Antibody Fv design against a Ruminococcus CPCC family cysteine-rich protein

Target sequence: MVLFLKRKCPCCGCKTLNTENNSMYEICPVCFWEYDPIQNDNPNYSGGANSISLFDAIHNYQKYGAISKEYISFVRNPYKFEK

Starting Fv: VH: QVQLVQSGAEVKKPGSSVKVSCKASGGYLVKYTVGWVRQAPGQGLEWVGSVKVLEDNTNYARKFQGRVTITADKSSNIAYMELTSLRFEDTAVYYCARYPKRVKEIDPLRRERYKDVWGQGTTVTVSS VL: QSALTQPPSASGSPGQSVTISCTGTYNDDGDFNYVSWYQQHAGKVPKLMIFEVSYRQSGVPDRFSGSKSGNTASLTVSGLQAEDEADYYCSSSTDDFGVMVFGGGTKLTVL

Here is the predicted structure of the unmutated complex.
């Protein structure tokens, strides 16, 4: 069985995050956002798993291709099946 | 799950150097502080030093200052500790650990997020 | 550098409670708000039990509790069980874990 059940990263929108229990520590390989339910529910909140807010991370992803400039070299382009 | 896998055991002569590696899998080092802790046979835990990986910011315990260098290769996800001018008392198991980010007290996921991860340890034996 | 003093040993019978102390000799901004307790069984890596004075790590039984008063942190193990026999270390750190120190360790013997 091939696992295709991924949920969307709230920052980049790519289907890169697992639906299992471990997703709360998972970092999106496309944008480097770390899933945080508190920041997901409070997108202006900075200081969770990510030092910047979800809204700032979305803006930075659109501008740099990662949640911040420091992480550009750690990310990759999404695969077709992730879009 | 994040795992830290360290390089294998080493036997070294006094006056030589050792470089221990610590590779992360299933997660990343770049967002975190990596610490090095040693334990001599029958002795307690002793902090050697740390690196804040993104900033490349290091701190060393006073007794190791001048003999230890801690580094991290952000792209390969490996941290290193090099200890020079080895002495018999440097015989120990050397652990790497990735410490969590602190989270606010009111965070309902605080306990789940507050996890350190330890490597398996690397035995360094200094023997003539 | 800060120093943390622990008793070298502690003991108790099954079902009893034991308290292990951890006393600091120096303070800075990241001092006793960031005390942790580690358990180490022989031949194993240390396991985080208590963080930030009193919070139990996920999966740690609530018979383990932590507290502090002034420059002394305490780990209390109630309802002692044989598996609690181990070495226990306190640690203190800065907020970012950039600087740490460990206590000398306490060997807990059950019965």
């Amino acid at each position: 069985m091939v696992l295709f059940l991924k949920r969307k990263c709230p920052c980049c929108g790519c289907k890169t995050l697992n639906t299992e229990n471990n997703s709360m520590y998972e970092i999106c390989p496309v944008c480097f956002w770390e899933y945080d339910p508190i920041q997901n529910d409070n997108p202006n909140y900075s200081g969770g798993a990510n030092s910047i807010s979800l809204f700032d991370a979305i803006h930075n992803y659109q501008k740099y291709g990662a949640i911040s400039k420091e992480y550009i070299s750690f990310v990759r382009n999404p695969y077709k099946f992730e879009k | 799950q994040v795992q830290l896998v360290q390089s294998g055991a080493e036997v070294k002569k006094p006056g030589s150097s050792v470089k221990v590696s610590c590779k992360a899998s299933g997660g990343y080092l770049v967002k975190y502080t990596v610490g090095w802790v040693r334990q001599a046979p029958g002795q307690g835990l002793e902090w050697v030093g740390s690196v804040k990986v993104l900033e490349d910011n290091t701190n060393y315990a006073r007794k190791f200052q001048g003999r230890v260098t801690i580094t991290a290769d952000k792209s390969s996800n490996i941290a290193y500790m090099e200890l020079t001018s080895l002495r018999f008392e440097d015989t120990a198991v050397y652990y790497c650990a990735r410490y969590p980010k602190r989270v606010k007290e009111i965070d309902p996921l605080r306990r789940e997020r507050y996890k350190d991860v330890w490597g398996q340890g690397t035995t360094v034996t200094v023997s003539s | 550098q800060s120093a943390l003093t622990q008793p070298p040993s502690a003991s108790g019978s099954p079902g009893q409670s034991v308290t292990i102390s951890c006393t600091g000799t120096y303070n800075d901004d990241g001092d006793f708000n960031y005390v942790s307790w580690y358990q180490q069984h022989a031949g194993k890596v240390p396991k985080l039990m208590i963080f930030e004075v009193s919070y139990r790590q996920s999966g740690v039984p609530d018979r383990f509790s932590g507290s502090k008063s002034g420059n002394t942190a305490s780990l209390t193990v109630s309802g002692l069980q044989a598996e609690d026999e181990a070495d226990y270390y306190c640690s203190s750190s800065t907020d970012d874990f950039g600087v740490m120190v460990f206590g000398g360790g306490t060997k807990l013997t059950v019965l």

Binder residues carry H: or L: for the heavy or light chain, and target residues have no prefix. Numbering is sequential along each chain. All structures and outcomes here are computed predictions, untested by experiment.

The site on this CPCC protein includes a hydrophobic patch of Ile27, Phe32, Tyr71 and Phe74, which the starting Fv meets mainly through CDR-H1 and CDR-H2. CDR-H3 lies against Met24, Tyr25, Pro37 and Ile38, near the loop from Tyr45 to Asn50. Glu34 and Asp36 supply negative charge. Each candidate is made from the current lead, initially the starting Fv, and compared with it.

Candidate 1 combines H:p.Lys104Leu and H:p.Pro108Ile in CDR-H3, where the lysine grazes Tyr45 and the proline rests on Ile38. The predicted complex is likely no different in tightness from that of the current lead, which stays. H:Leu104 meets Gly47, but H:Ile108 has no steady partner and the salt bridge from H:Arg113 to Asp36 disappears. Gains and losses may cancel.

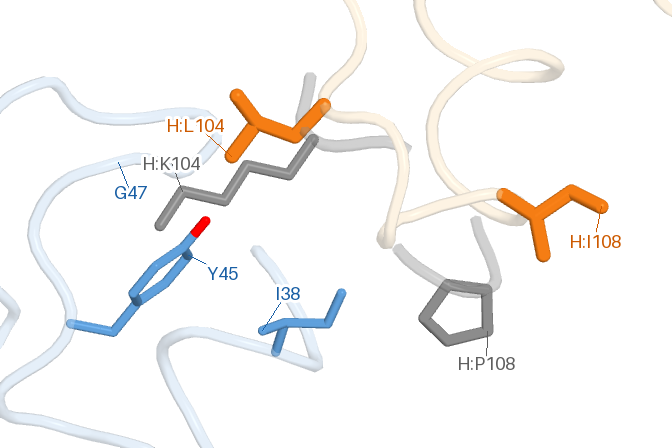
H:p.Lys104Leu and H:p.Pro108Ile, with old side chains in gray, new ones in orange, and target Ile38, Tyr45 and Gly47 in blue. Dashes in these pictures mark polar contacts in a single prediction; the text counts only contacts that most of the models share.

Candidate 2 carries H:p.Lys104Ile and H:p.Glu112Val, replacing residues that only brush Tyr45 and Tyr25, respectively. The prediction places it about level with the current lead, and it is not kept. H:Ile104 packs against Ile38 and Tyr45, and H:Lys101 gains a hydrogen bond to the Ala49 backbone. H:Val112 holds no contact, however, while H:Pro108 leaves Ile38 and H:Leu109 leaves Pro37, so the loop appears simply to trade contacts.

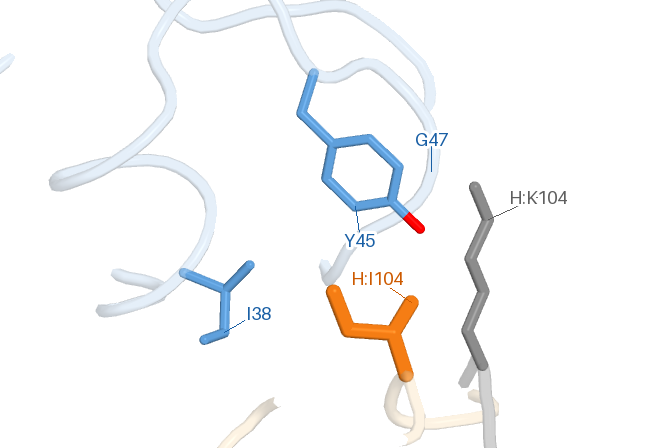
H:p.Lys104Ile with target Ile38, Tyr45 and Gly47.

Candidate 3 pairs H:p.Tyr28His in CDR-H1 with H:p.Lys115Tyr in CDR-H3. H:Tyr28 lies on Ile27 and Phe32, whereas H:Lys115 has no steady target contact. Predicted binding is weaker, and both substitutions are dropped. The candidate cannot be placed reliably, so its contacts are unknown. The smaller, more polar histidine may cover the hydrophobic patch less well, though its effect is not isolated.

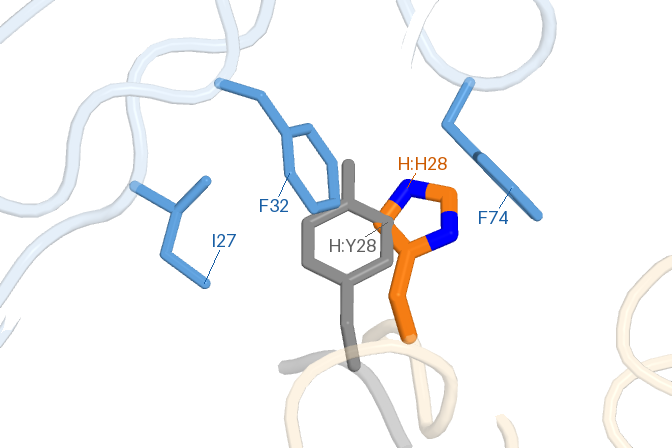
H:p.Tyr28His with target Ile27, Phe32 and Phe74.

Candidate 4 makes H:p.Lys31Arg and H:p.Arg113Lys. H:Lys31 touches Phe32 and Tyr71, hydrogen bonds to the Phe32 backbone and forms a salt bridge with Glu34; H:Arg113 lies on Tyr25 and pairs with Asp36. This binder is expected to bind about as avidly as the current lead, which stays. In a shifted pose, H:Arg31 retains the Phe32 and Glu34 interactions, meets Ile27 in place of Tyr71 and hydrogen bonds to Asn50. H:Lys113 only skims Asn22 and Met24. H:Arg110 takes over Tyr25, perhaps offsetting that retreat and the packing lost at Pro37 and Ile38.

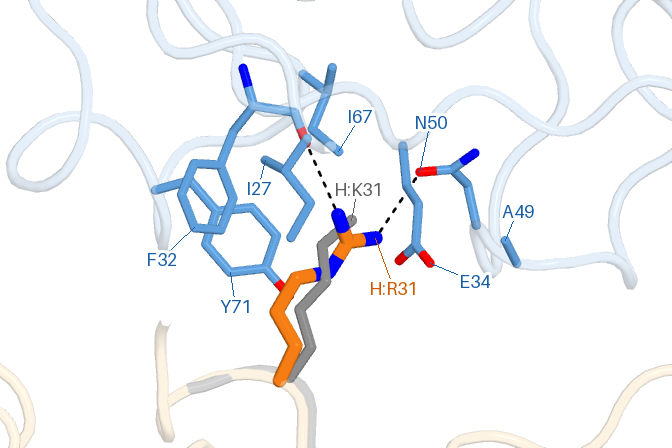
H:p.Lys31Arg with target residues including Ile27, Phe32, Glu34 and Asn50.

Candidate 5 introduces H:p.Tyr28Gln and H:p.Asp107Glu. The tyrosine covers Ile27 and Phe32, and the aspartate sits close to the like-charged Asp36. The change seems to hurt predicted binding and is discarded. No dependable pose emerges. Losing an aromatic ring while keeping the negative charge is a plausible explanation.

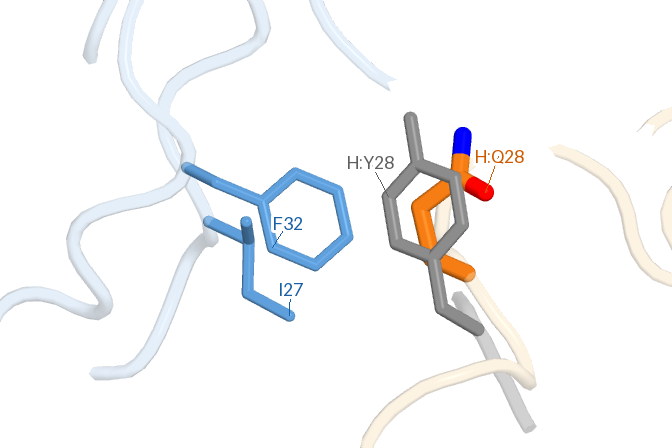
H:p.Tyr28Gln with target Ile27 and Phe32.

Candidate 6 has H:p.Val30Thr in CDR-H1 and H:p.Leu54Met in CDR-H2. The valine contacts Phe32 and Phe74, and the leucine contacts Glu70 and Tyr71. With these substitutions the complex is predicted to form less readily, so the current lead stands. The pose is uncertain. Threonine would bring a hydroxyl among aromatic rings and methionine is more flexible than leucine; either could be costly.

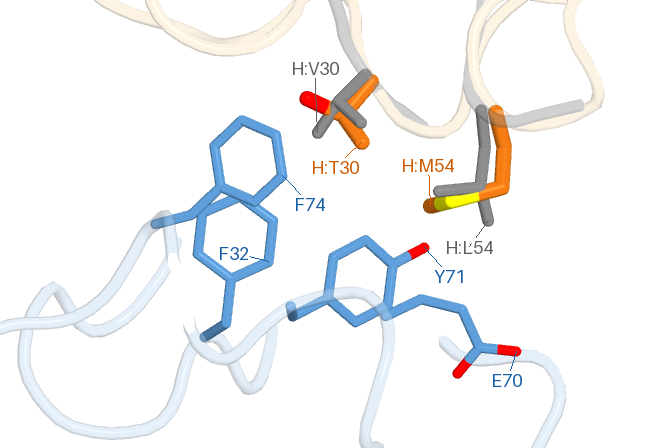
H:p.Val30Thr and H:p.Leu54Met laid onto the current lead's pose, with target Phe32, Glu70, Tyr71 and Phe74.

Candidate 7 removes the same two side chains, which together touch Phe32, Glu70, Tyr71 and Phe74, through H:p.Val30Gly and H:p.Leu54Gly. The modelled complex is likely looser than that of the current lead, and the candidate is set aside. There is no trustworthy pose to inspect, but glycine probably sacrifices hydrophobic packing and makes both loops more mobile.

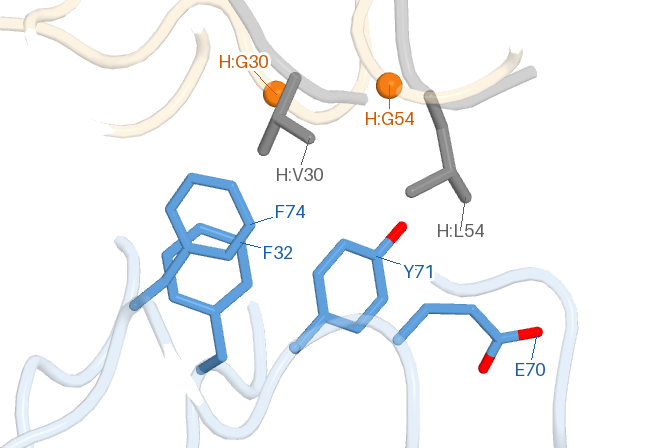
H:p.Val30Gly and H:p.Leu54Gly laid onto the current lead's pose, with target Phe32, Glu70, Tyr71 and Phe74.

Candidate 8 alters CDR-H1 with H:p.Tyr28Val and H:p.Tyr32Trp. H:Tyr28 rests on Ile27 and Phe32, while H:Tyr32 just reaches Glu34. Computation places it below the current lead, which is retained. Its binding geometry is unresolved. Valine may be too short to cover the patch, or tryptophan too bulky for its position.

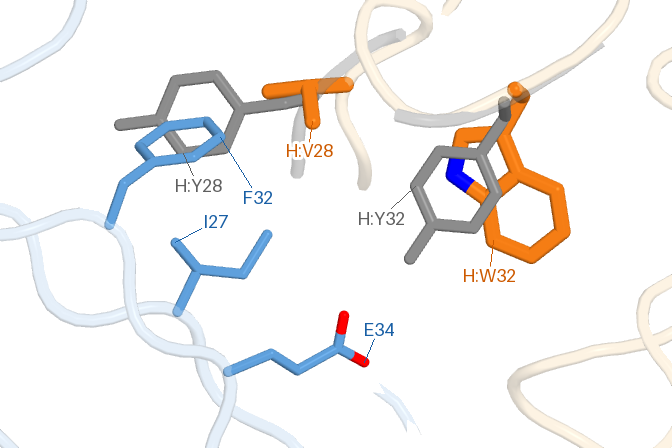
H:p.Tyr28Val and H:p.Tyr32Trp with target Ile27, Phe32 and Glu34.

Candidate 9 alters CDR-H3 with H:p.Glu105Lys and H:p.Leu109Tyr. The glutamate has no steady partner, and the leucine lies against Met24 and Pro37. Predicted binding is much stronger, and this becomes the current lead. H:Tyr109 spans Met24, Tyr25, Pro37 and Ile38, and its backbone hydrogen bonds to Tyr25. H:Lys105 makes no steady contact, and H:Arg113 now pairs with Glu34 instead of Asp36. The broader aromatic packing is a likely contributor, but the charge reversal may also suit this acidic site, and the two are not tested apart.

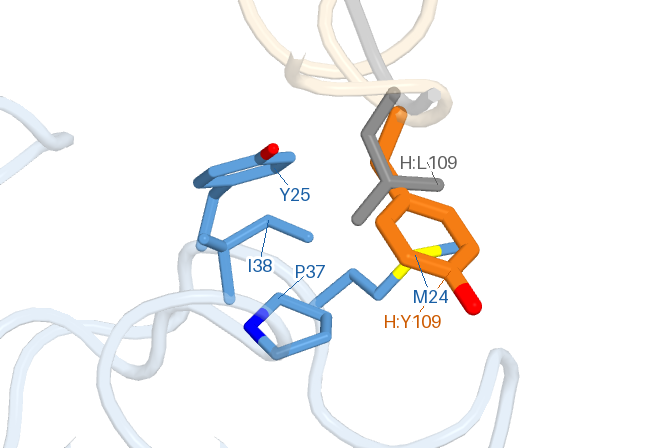
H:p.Leu109Tyr with target Met24, Tyr25, Pro37 and Ile38.

Candidate 10 adds H:p.Leu54Phe and H:p.Glu112Gln. In the current lead the leucine touches Glu70 and Tyr71, and the glutamate packs against Met24 and Tyr25. This binder is expected to bind far less avidly and is dropped. It finds no reliable placement. Phenylalanine may crowd Tyr71, although an effect of neutralizing H:Glu112 cannot be excluded.

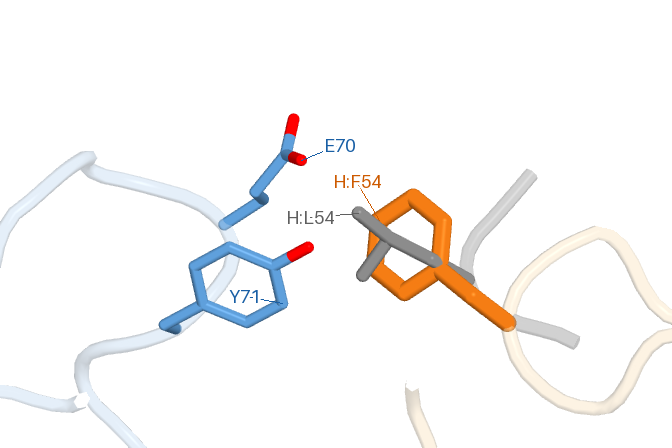
H:p.Leu54Phe with target Glu70 and Tyr71.

Candidate 11 carries H:p.Tyr28Trp and H:p.Arg113Ser. The tyrosine sits on Ile27 and Phe32; the arginine contacts Tyr25 and Ala49 and bridges to Glu34. The change seems to hurt modelled binding and is not kept. H:Trp28 meets Phe32 and Phe74 but not Ile27, and H:Ser113 retains only Tyr25. H:Tyr109 also loses its packing on Tyr25 and Ile38. These losses apparently outweigh a new salt bridge from H:Arg110 to Asp36 and the separation of H:Asp107 from that same acid.

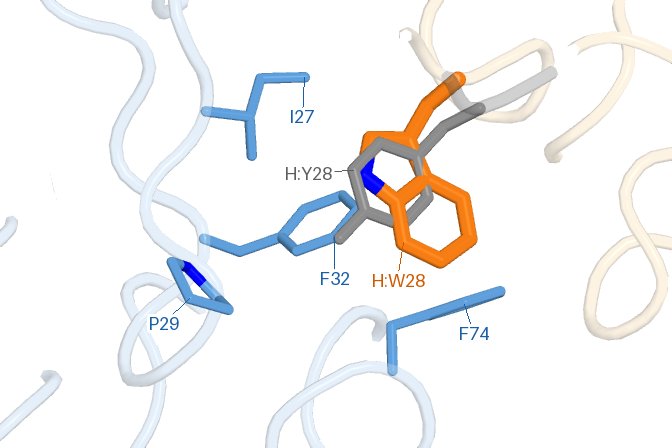
H:p.Tyr28Trp with target Ile27, Pro29, Phe32 and Phe74.

Candidate 12 combines H:p.Val30Trp and H:p.Tyr32Glu. The valine contacts Phe32 and Phe74, and in the current lead H:Tyr32 rests on Ile27. With these substitutions the complex is predicted to form far less readily, and neither is retained. No clear pose is found. Tryptophan may overfill the valine's space, and glutamate would put a charge by Ile27, near the acidic Glu34.

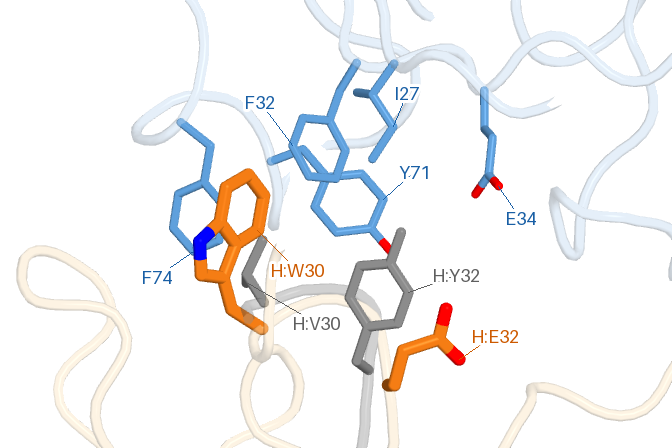
H:p.Val30Trp and H:p.Tyr32Glu with target Ile27, Phe32, Glu34, Tyr71 and Phe74.

Candidate 13 makes H:p.Tyr32Leu and H:p.Arg113Leu, replacing the tyrosine on Ile27 and the arginine that engages Tyr25, Ala49 and Glu34. The predicted complex is likely much looser, so the current lead stays. H:Leu32 has no steady contact, and H:Leu113 keeps Tyr25 and Ala49 but cannot form a salt bridge. H:Tyr109 loses packing on Tyr25 and H:Glu112 leaves Met24. Contact between H:Arg110 and Ile38 and relief of the repulsion at Asp36 seem insufficient to compensate.

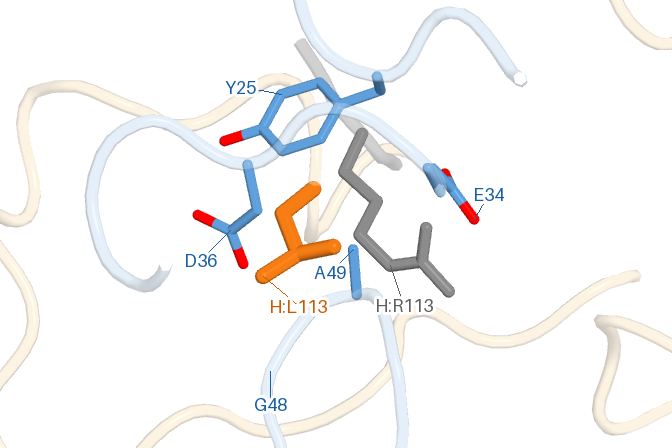
H:p.Arg113Leu with target Tyr25, Glu34, Asp36, Gly48 and Ala49.

Candidate 14 pairs H:p.Tyr28Asp with H:p.Val103Ile. The tyrosine covers Ile27 and Phe32, while the valine brushes Gly48 and Ala49. The prediction places it far below the current lead, and it is discarded. H:Ile103 settles against Gly48, but H:Asp28 hardly reaches Ile27 and Phe32. A short, charged side chain facing hydrophobic surface is the likelier cause.

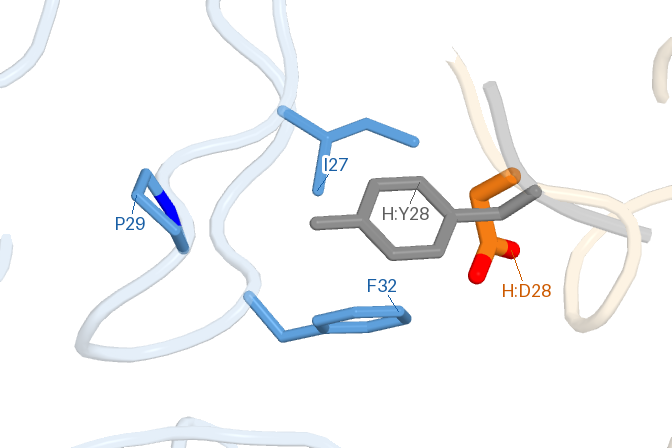
H:p.Tyr28Asp with target Ile27, Pro29 and Phe32.

Candidate 15 joins H:p.Tyr28Asp to H:p.Val30Asn, at positions that together cover Ile27, Phe32 and Phe74. Predicted binding is much weaker, and the current lead is unchanged. The pose is too uncertain to assign contacts, but two polar side chains are probably a poor match for this nonpolar patch.

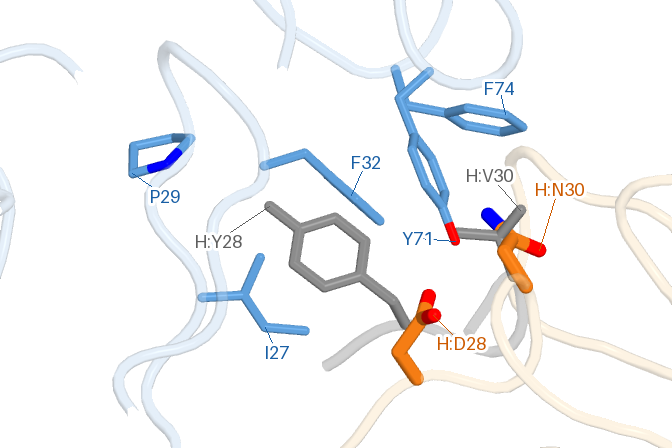
H:p.Tyr28Asp and H:p.Val30Asn with target residues including Ile27, Phe32 and Phe74.

Candidate 16 introduces H:p.Ile106Pro and H:p.Asp107Thr. The isoleucine has no steady target contact; the aspartate hydrogen bonds to Tyr25 and sits near Asp36. This binder is expected to bind more avidly and becomes the current lead. H:Pro106 also lacks a steady partner, H:Thr107 only grazes Tyr25 and Ile38, and H:Arg113 leaves Ala49, so these contacts do not explain the gain. Threonine may help by removing charge repulsion, and proline by stiffening the loop.

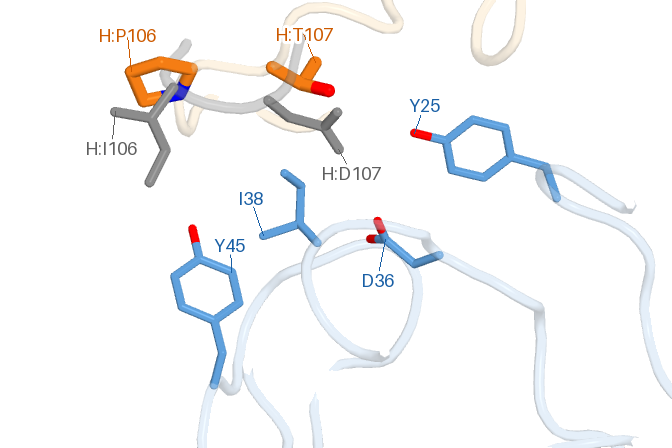
H:p.Ile106Pro and H:p.Asp107Thr with target Tyr25, Asp36, Ile38 and Tyr45.

Candidate 17 carries H:p.Arg110Tyr and H:p.Arg113Tyr. H:Arg110 has no steady partner, while H:Arg113 lies on Tyr25 and pairs with Glu34. The change seems to do little to predicted binding and is not adopted. H:Tyr110 contacts Tyr25, Asp36, Ile38 and Gly48, with a hydrogen bond to Asp36, and H:Tyr113 touches Tyr25 and Ala49. H:Lys104 gains packing and a backbone hydrogen bond with Gly47. Perhaps balancing this, the salt bridge is gone, H:Tyr32 leaves Ile27, and H:Tyr109 loses packing on Met24 and Tyr25.

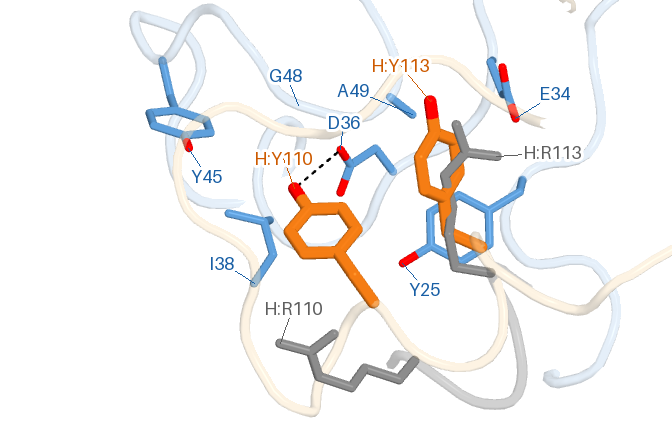
H:p.Arg110Tyr and H:p.Arg113Tyr with target residues including Tyr25, Glu34, Asp36, Ile38 and Ala49.

Candidate 18 combines H:p.Arg113Tyr with L:p.Val99Tyr in CDR-L3. The arginine engages Tyr25 and Glu34, and the valine has no steady target contact. With these substitutions the complex is predicted to form far less readily, so the current lead stays. H:Tyr113 keeps only Tyr25, L:Tyr99 finds no partner, H:Tyr32 leaves Ile27, and H:Tyr109 loses packing on Tyr25. Losing the salt bridge may cost more without H:Tyr110 to compensate, though the light-chain substitution could also contribute.

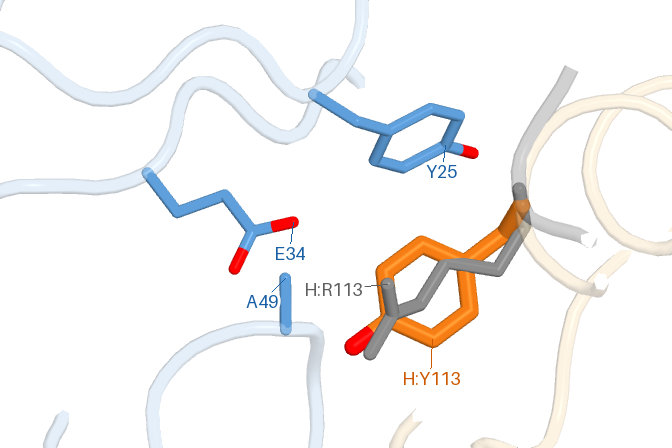
H:p.Arg113Tyr with target Tyr25, Glu34 and Ala49.

The best design overall is candidate 16, carrying H:p.Glu105Lys, H:p.Ile106Pro, H:p.Asp107Thr and H:p.Leu109Tyr. Its predicted binding is far better than that of the starting Fv, with moderate confidence in the modelled interface.

Final Fv: VH: QVQLVQSGAEVKKPGSSVKVSCKASGGYLVKYTVGWVRQAPGQGLEWVGSVKVLEDNTNYARKFQGRVTITADKSSNIAYMELTSLRFEDTAVYYCARYPKRVKKPTPYRRERYKDVWGQGTTVTVSS VL: QSALTQPPSASGSPGQSVTISCTGTYNDDGDFNYVSWYQQHAGKVPKLMIFEVSYRQSGVPDRFSGSKSGNTASLTVSGLQAEDEADYYCSSSTDDFGVMVFGGGTKLTVL

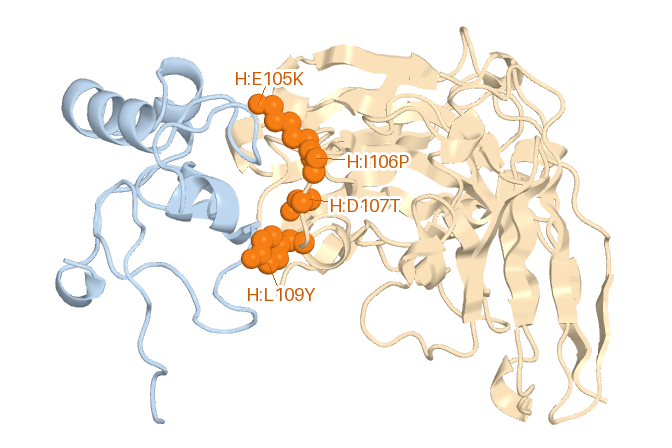
The whole final complex, with the target in pale blue, the binder in pale orange and side chains that differ from the start as orange spheres.

On the hydrophobic patch, the predictions favor keeping aromatic H:Tyr28 on Ile27 and Phe32, compact H:Val30 on Phe32 and Phe74, H:Tyr32 on Ile27, and aliphatic H:Leu54 on Tyr71. Every candidate altering one of these fares worse, whether the replacement is smaller, larger or more polar, although substitutions always come in pairs. Glu34 is best met by positive side chains, here H:Lys31 and H:Arg113.

In CDR-H3, the predictions favor aromatic H:Tyr109 across Met24, Tyr25, Pro37 and Ile38, together with H:Lys105, which in the final model reaches Tyr45 and hydrogen bonds to the Ser46 backbone. They also favor H:Pro106 with a neutral H:Thr107 near Asp36. They argue against acidic side chains facing the hydrophobic patch or the target's own acids, against giving up the H:Arg113 salt bridge without compensation, and against relying on new contacts that come at the expense of existing ones.